Scientist: The target is FN3con: MHHHHHHLVPRGSPSPPGNLRVTDVTSTSVTLSWEPPPGPITGYRVEYREAGGEWKEVTVPGSETSYTVTGLKPGTEYEFRVRAVNGAGEGPPSSVSVTT

The starting antibody Fv is: VH: EVQLQQSGAELVKPGASVKLSCTASGFTFYNDLIHWVKQRPEQGLEWIGRILPQNGGTKYDPKFQGKATITADTSSNTAYLQLSSLTSEDTAVYYCARFDFEGYWGQGTTLTVSS VL: DIVLTQSQKFMSTSVGDRVSVTCKASQNIGQDLAWYQQKPGQSPKALIYSAAYRASGVPDRFTGSGSGTDFTLTISNVQSEDLAEYFCQQENYLPYTFGGGTKLEIK

Folding the sequences together gives this model.
């Protein structure tokens, strides 16, 4: 389910993660890798859903540049988004899609 | 740089089929959704569907089920839109597109269906 | 299907002005709304995605705001090259849908 942002993106929020890619796929998991955008990053939000379904999310420490999403259904198309987070807020996502 | 290069204009007769192409460069085609969009002056923009090239998985607007077939060839980074049983209602500009932060649209392919 | 309504089909303004183009969704789409600019004879160009993030290379005078059902594209300090049609698009629910467009004329 969505939640509301009240106004404009805060000044100084991060750019999207660079080079977002799928580095491993199993029947029940997907490993994402990315490059940090410029500037200090305090965290990442990894969002995912079955194509057309509800979004789920996890928070990843800013020191990480990869994450493995587990507990996925086999043979299922998923959409993944990764947003960077800094002191000013969260930025726009980069996205990939993959079938397990 | 991201590019989506579409095939040239088509003039076809009613009842025929046509296959339009969209060749991608500058991004990871395999794991990115390629969308197709129809534009007519009076009806505006209509999303036809999209494909995941990894496995050829498609989703369509129900209005285009049976009319449109989207395929992809990962060896050439090319997506295709096939339109069947053409009528004058299919006369339009057709775009392929990638919807993300750097959202890119191909230059469009004009299809004219005329007797 | 989610209907996106751009209530103003035509707007007229002058260089240096500030204009706002609105888009109302028939149901809550969160932040999953993009804005495009289309000049005559050209393909659409991304301006804003995720409601408020400027696409690469888009001047600061273009800003997006809103969430849920009510969204706004604001063009500050309008320039003569901003003569175009502007439309919104939602990417939350299939089928993806577009607004009917707003044509901006510059006096």
């Amino acid at each position: 389910m969505h939640h509301h942002h009240h106004h404009l993106v805060p000044r100084g929020s991060p750019s999207p993660p660079g080079n977002l890619r799928v580095t491993d796929v199993t029947s029940t998991s997907v490993t994402l890798s990315w490059e940090p955008p410029p500037g200090p990053i305090t965290g990442y939000r990894v969002e995912y859903r079955e194509a057309g379904g509800e979004w789920k999310e996890v928070t990843v420490p800013g020191s990480e540049t990869s994450y493995t999403v587990t507990g996925l259904k086999p043979g299922t198309e998923y959409e993944f988004r990764v947003r960077a987070v800094n002191g000013a807020g969260e930025g726009p996502p980069s996205s990939v899609s993959v079938t397990t | 740089e991201v590019q989506l290069q579409q095939s040239g204009a088509e003039l076809v007769k009613p009842g025929a089929s046509v296959k339009l192409s969209c060749t991608a460069s500058g991004f990871t085609f395999y794991n990115d959704l390629i969308h197709w969009v129809k534009q007519r002056p009076e009806q505006g923009l209509e999303w036809i569907g999209r494909i995941l090239p990894q496995n050829g998985g498609t989703k369509y607007d129900p209005k285009f089920q049976g009319k449109a077939t989207i395929t992809a060839d990962t060896s050439s980074n090319t997506a295709y839109l096939q339109l069947s049983s053409l009528t004058s209602e299919d006369t339009a500009v057709y775009y392929c597109a990638r919807f993300d932060f750097e959202g890119y649209w191909g230059q469009g392919t004009t299809l004219t269906v005329s007797s | 299907d989610i209907v996106l309504t751009q209530s103003q089909k035509f707007m007229s303004t002058s260089v240096g002005d500030r204009v706002s183009v609105t888009c109302k969704a028939s149901q809550n789409i969160g932040q999953d709304l993009a804005w495009y600019q289309q000049k005559p004879g050209q393909s659409p160009k991304a301006l804003i995605y995720s409601a408020a993030y400027r696409a690469s290379g888009v001047p600061d005078r273009f800003t997006g705001s809103g969430s849920g059902t009510d969204f706004t594209l604001t063009i500050s300090n309008v320039q003569s090259e901003d003569l175009a049609e502007y439309f919104c698009q939602q990417e939350n629910y299939l089928p993806y849908t577009f607004g009917g467009g707003t044509k901006l004329e510059i006096k």

Colleague: All structures and binding changes here are computed by a prediction model, and none is measured.

Scientist: Numbering each chain sequentially, with H: for heavy, L: for light and no prefix for the target, take aspartate in place of H:Phe101 and phenylalanine in place of L:Tyr53. H:Phe101 grazes Pro16 and Pro93; L:Tyr53 rests on Val9, Gly91 and Pro92 and hydrogen-bonds to Glu90's backbone. Is predicted binding tighter or looser?

Colleague: Tighter, so this becomes the running best. H:Asp101 brushes Pro93 and Ser94, L:Phe53 keeps Gly91 and Pro92, and H:Asp100 now bonds to Ser95. The heavy loop may sit better against that strand, though neither mutation can be credited alone.

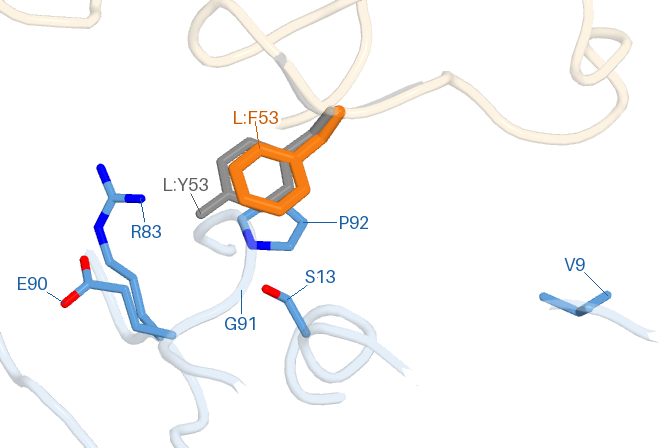
Phenylalanine in place of L:Tyr53 near Glu90, Gly91 and Pro92, with the old side chain gray, the new one orange and target residues blue. Each close-up shows one of several predicted models, with close polar atoms joined by dashes; only those that persist from model to model count as bonds in the text.

Scientist: Do serine in place of H:Asn55, which bonds to Thr99, and tyrosine in place of L:Asn92, which bonds to Arg49, make a better predicted binder?

Colleague: Yes, and both carry forward. H:Ser55 keeps the bond and also nestles against Thr99. L:Tyr92 retains a backbone bond to Arg49 and reaches Glu54. Either added contact could explain the gain.

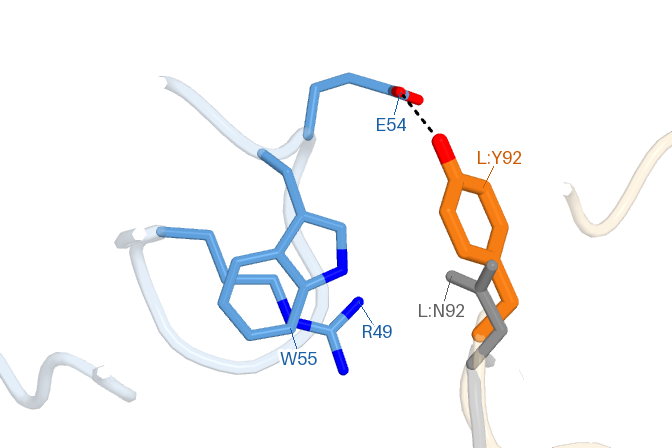
Tyrosine in place of L:Asn92, with Arg49, Glu54 and Trp55.

Scientist: H:Asn31 touches Val22 and hydrogen-bonds to Ser97's backbone. With threonine there, is modelled binding tightened or loosened?

Colleague: Seemingly neither, so asparagine stays. Threonine keeps only the backbone-to-backbone bond with Ser97, which may be the contact that counts.

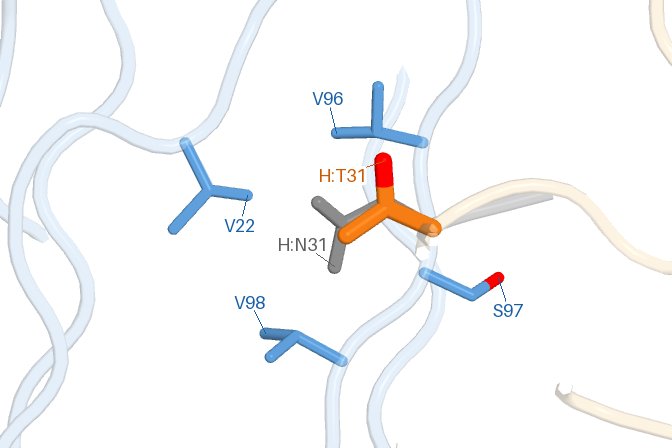
Threonine in place of H:Asn31, with Val22 and Ser97.

Scientist: Next is isoleucine in place of H:Asp32, which skims Ser95 and Val96, with arginine in place of L:Tyr49, which lies on Pro92 and Pro93. How does predicted binding compare with the running best?

Colleague: About the same, and neither is kept. H:Ile32 packs against Val96, but L:Arg49 finds no stable partner. A hydrophobic gain may offset the lost ring.

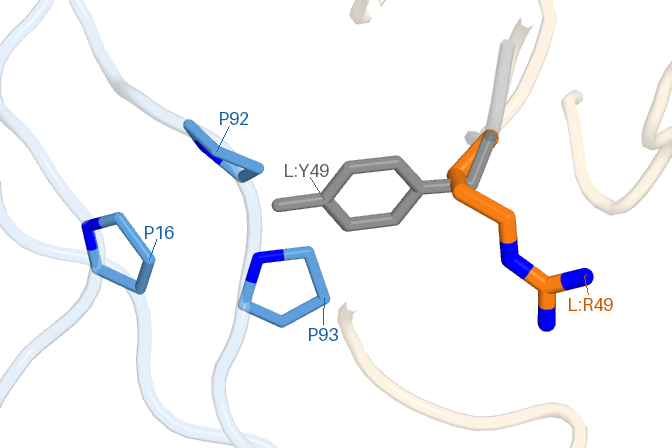
Arginine in place of L:Tyr49, with Pro92 and Pro93.

Scientist: H:Leu33 sits on Ser97, and L:Tyr96 lightly touches Arg49 and Glu79. Does phenylalanine in place of each improve the prediction?

Colleague: No, it is far worse. H:Phe33 spreads onto Glu77 and Glu79, L:Phe96 loses contact, and hydrogen bonds to Thr99 and Arg83 disappear. A nonpolar ring against two carboxylates may be costly, but so may the missing light-chain hydroxyl.

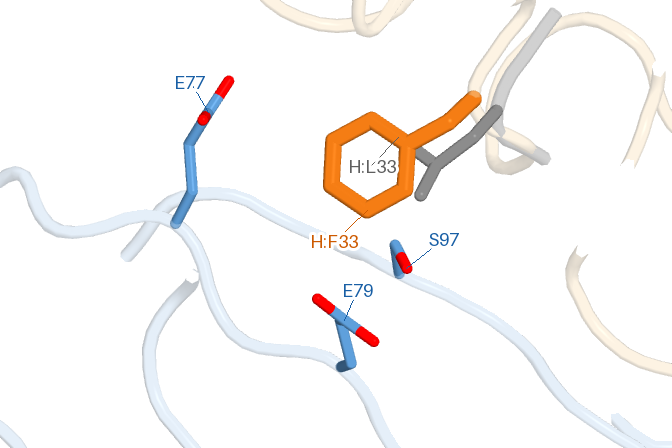
Phenylalanine in place of H:Leu33, with Glu77, Glu79 and Ser97.

Scientist: H:Asp100 makes a backbone bond with Ser95 but sits near the like-charged Glu79. Is glycine there expected to tighten or loosen binding?

Colleague: Loosen it, so aspartate stays. Glycine makes no lasting contact, and L:Ser50 loses its bond to Arg83. Added loop flexibility perhaps outweighs any relief from repulsion.

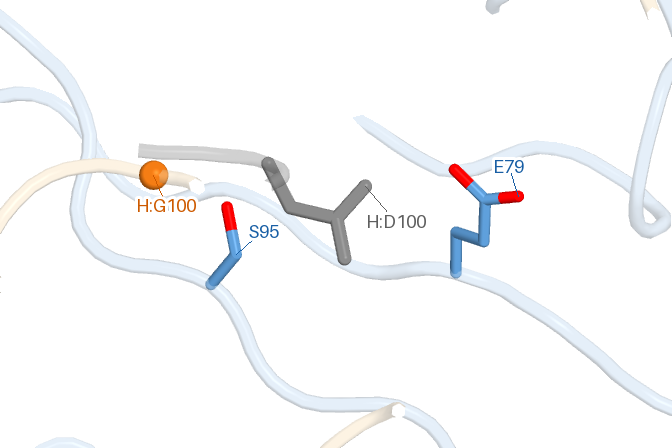
Glycine in place of H:Asp100, with Glu79 and Ser95.

Scientist: What about tyrosine in place of H:Leu33, the residue on Ser97? Tighter or looser in the model?

Colleague: Neither, so leucine remains. Tyrosine covers Glu77, Glu79 and Ser97 and bonds to Glu77, while H:Arg50 gains a salt bridge with Glu79. Its hydroxyl may make a ring tolerable beside these acids, yet the extra contacts bring no net gain.

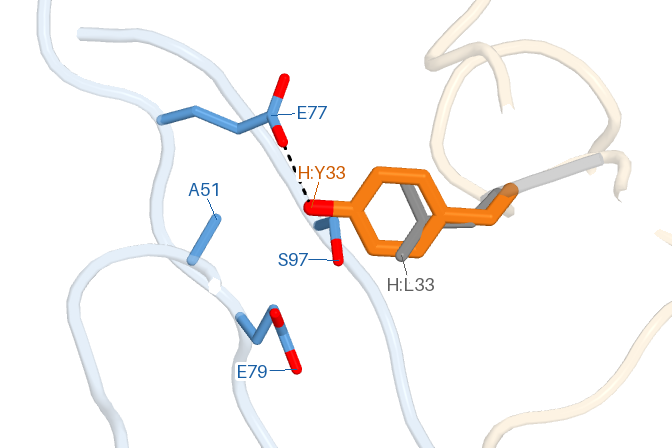
Tyrosine in place of H:Leu33, with Glu77, Glu79 and Ser97.

Scientist: L:Ala52 just grazes Val9. Does isoleucine there make a better predicted binder?

Colleague: No, it's no different, and alanine stays. The larger side chain makes no consistent contact, suggesting this position is peripheral.

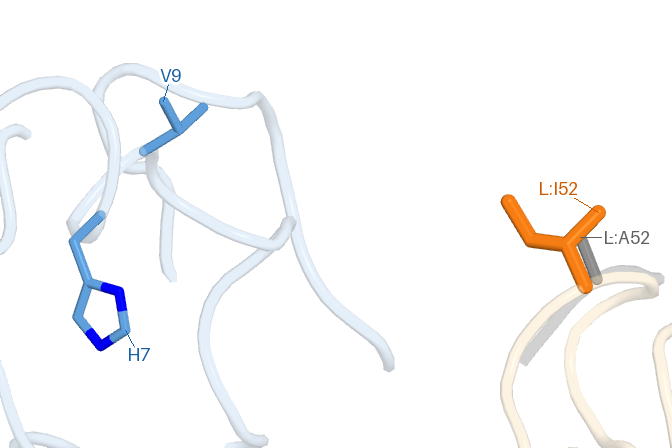
Isoleucine in place of L:Ala52, with His7 and Val9.

Scientist: H:Leu52 packs against Glu77, Ser97 and Val98, and L:Tyr49 against Pro92 and Pro93. With isoleucine in place of the first and serine in place of the second, which way does predicted binding move?

Colleague: It loosens greatly, and both are dropped. The model cannot place the binder with confidence, so there are no contacts to interpret. Altered branching or the lost ring could be responsible.

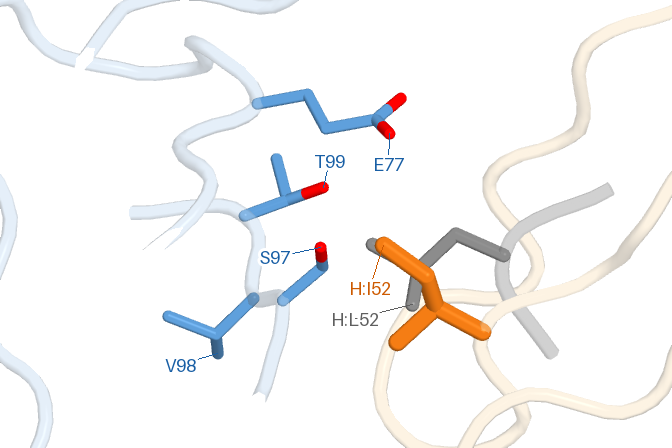
Isoleucine in place of H:Leu52, with Glu77, Ser97 and Val98.

Scientist: Now arginine in place of H:Asp32, which only skims Ser95 and Val96. Is this variant predicted to bind more tightly or more loosely?

Colleague: More tightly, making it the running best. Arginine lies along Ser95 and Val96 and bonds to Ser95's backbone, while H:Asp101 settles onto Pro93, Ser94 and Ser95. H:Asp100's bond to Ser95 and L:Tyr92's to Glu54 go. A long side chain with a hydrogen-bond donor at its tip seems to suit this exposed strand.

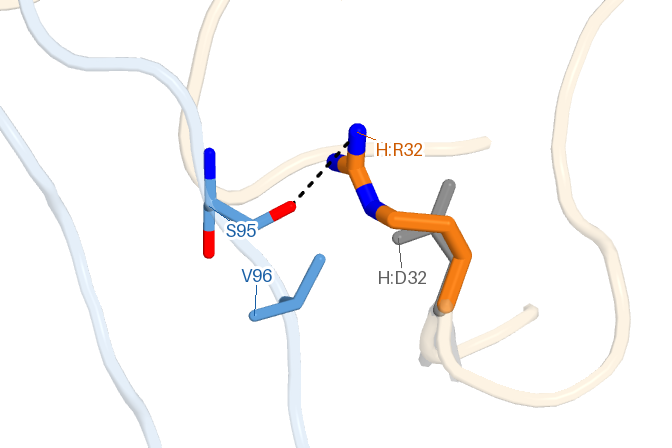
Arginine in place of H:Asp32, with Ser95 and Val96.

Scientist: H:Asp101 now also bonds to Ser95's backbone. Does glycine there, with tryptophan in place of L:Tyr96, which brushes Arg49 and Glu79, improve predicted binding?

Colleague: No, it worsens, so neither stays. H:Gly101 hardly reaches Pro93, L:Trp96 has no stable contact, and H:Arg32 stops packing on Ser95. Losing the aspartate's hold is a plausible cause, though tryptophan may contribute.

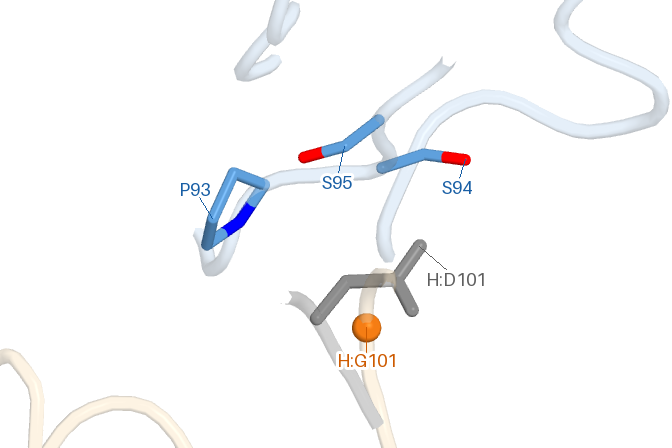
Glycine in place of H:Asp101, with Pro93, Ser94 and Ser95.

Scientist: Take methionine in place of H:Leu33, on Ser97, and valine in place of H:Leu52, on Glu77, Ser97 and Val98. Is modelled binding tightened or loosened?

Colleague: Loosened a great deal, so both leucines stay. Methionine keeps Ser97, but valine loses Glu77 and Val98, and H:Asp101 leaves Pro93 and Ser94. Both variants with a beta-branched residue at H:52 fare badly, hinting that leucine's shape matters, though each carries another mutation.

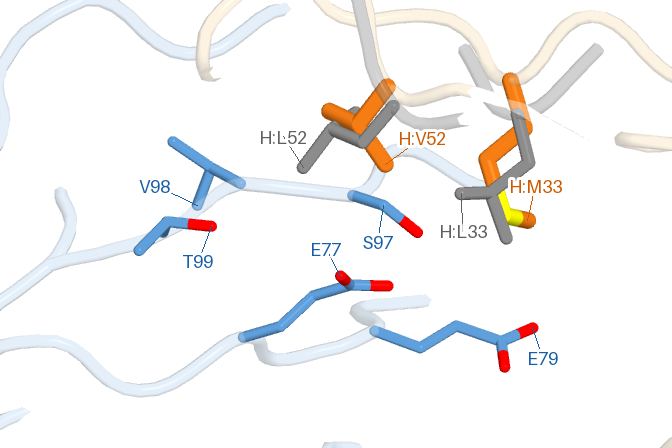
Methionine in place of H:Leu33 and valine in place of H:Leu52, with Glu77, Ser97 and Val98.

Scientist: L:Phe53 covers Gly91 and Pro92. How is leucine in its place predicted to compare?

Colleague: It binds far more loosely, so phenylalanine stays. Leucine touches only Pro92, and heavy-chain packing on Pro93, Ser94 and Val96 is lost too. A flat ring probably fits over the glycine and proline in a way a branched chain cannot.

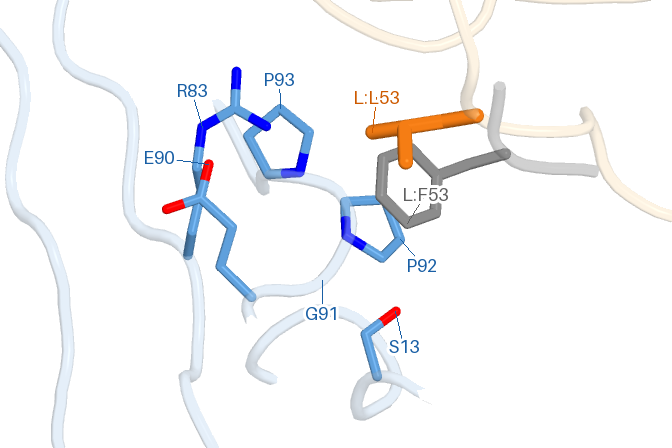
Leucine in place of L:Phe53, with Gly91 and Pro92.

Scientist: Does tyrosine in place of that same L:Phe53, with threonine in place of H:Asn31 on Val22 and Ser97, make a better predicted binder?

Colleague: No, it is about level and isn't kept. Threonine holds Val22 and the backbone pairing with Ser97. Tyrosine covers Gly91 and Pro92 and regains Val9 and Glu90, so the ring appears to matter more than the hydroxyl.

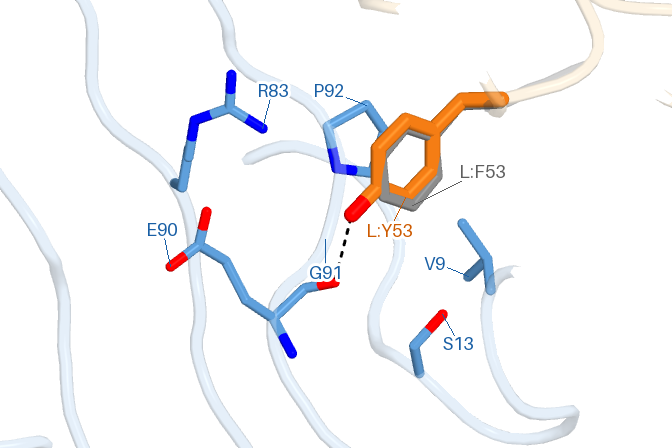
Tyrosine in place of L:Phe53, with Val9, Glu90, Gly91 and Pro92.

Scientist: With threonine in place of H:Asn31 and tyrosine in place of H:Leu33, both contacts of Ser97, does predicted binding tighten or loosen?

Colleague: Seemingly neither, so the running best stands. The backbone pairing survives and tyrosine again bonds to Glu77, while H:Ser55 stops packing on Thr99. These mutations look as neutral together as apart.

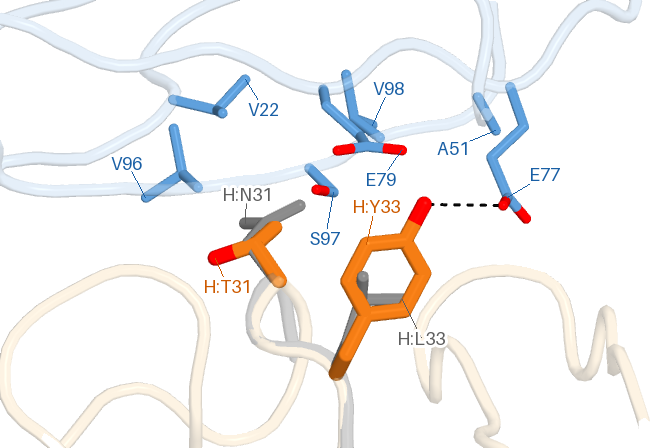
Threonine in place of H:Asn31 and tyrosine in place of H:Leu33, with Val22, Glu77, Glu79 and Ser97.

Scientist: Consider alanine in place of H:Leu33, on Ser97, and methionine in place of L:Tyr49, on Pro92 and Pro93. Tighter or looser in the model?

Colleague: Much looser, and both are dropped. Neither holds a contact, and H:Arg32 loses its packing despite new light-chain contacts with Arg49 and Gly52. Arginine at L:49 also loses the prolines without such a fall, which may point to alanine, but the variants differ in other ways.

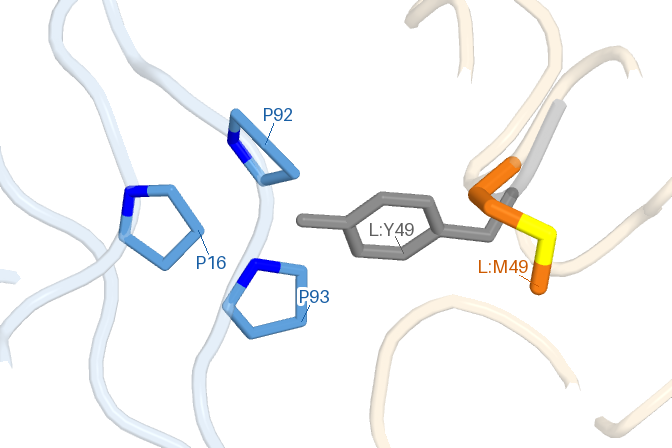
Methionine in place of L:Tyr49, with Pro92 and Pro93.

Scientist: Which design is best overall?

Colleague: The one carrying H:Arg32, H:Ser55, H:Asp101, L:Phe53 and L:Tyr92. It is predicted to bind far better than the start, with a confidently modelled interface: VH: EVQLQQSGAELVKPGASVKLSCTASGFTFYNRLIHWVKQRPEQGLEWIGRILPQSGGTKYDPKFQGKATITADTSSNTAYLQLSSLTSEDTAVYYCARFDDEGYWGQGTTLTVSS VL: DIVLTQSQKFMSTSVGDRVSVTCKASQNIGQDLAWYQQKPGQSPKALIYSAAFRASGVPDRFTGSGSGTDFTLTISNVQSEDLAEYFCQQEYYLPYTFGGGTKLEIK

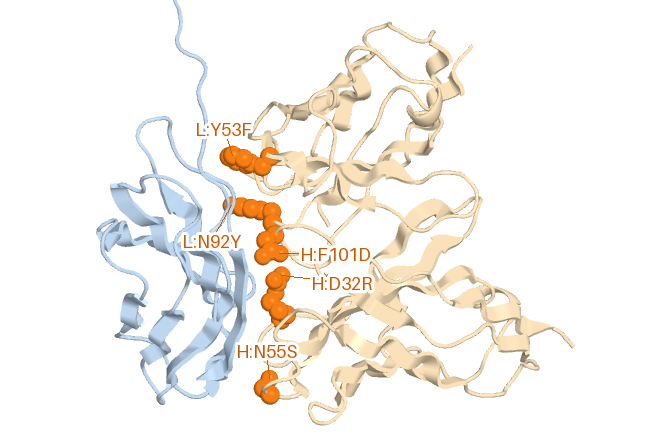
The whole final complex, with the target pale blue, the binder pale orange and side chains that differ from the start as orange spheres.

Scientist: So what does this target want from a binder?

Colleague: The predictions favor a close hold on the strand from Ser94 to Thr99, largely through its backbone. That means arginine at H:32 and aspartate at H:101 on Ser95, backbone pairing with Ser97 from asparagine or threonine at H:31, and H:Gln54 and H:Ser55 at Thr99. Between them, leucine suits H:52, and leucine or tyrosine suits H:33.

They also favor an aromatic ring at L:53 over Gly91 and Pro92. The best design keeps L:Tyr49 on the prolines, salt bridges from H:Arg50 to Glu77 and L:Asp32 to Arg81, and hydrogen bonds from L:Ser50 to Arg83 and L:Tyr92 to Arg49.

Avoid leucine at L:53 and glycine at H:100. On the weaker evidence of paired mutations, be wary of glycine at H:101, beta-branching at H:52, alanine or phenylalanine at H:33, and replacing L:Tyr96.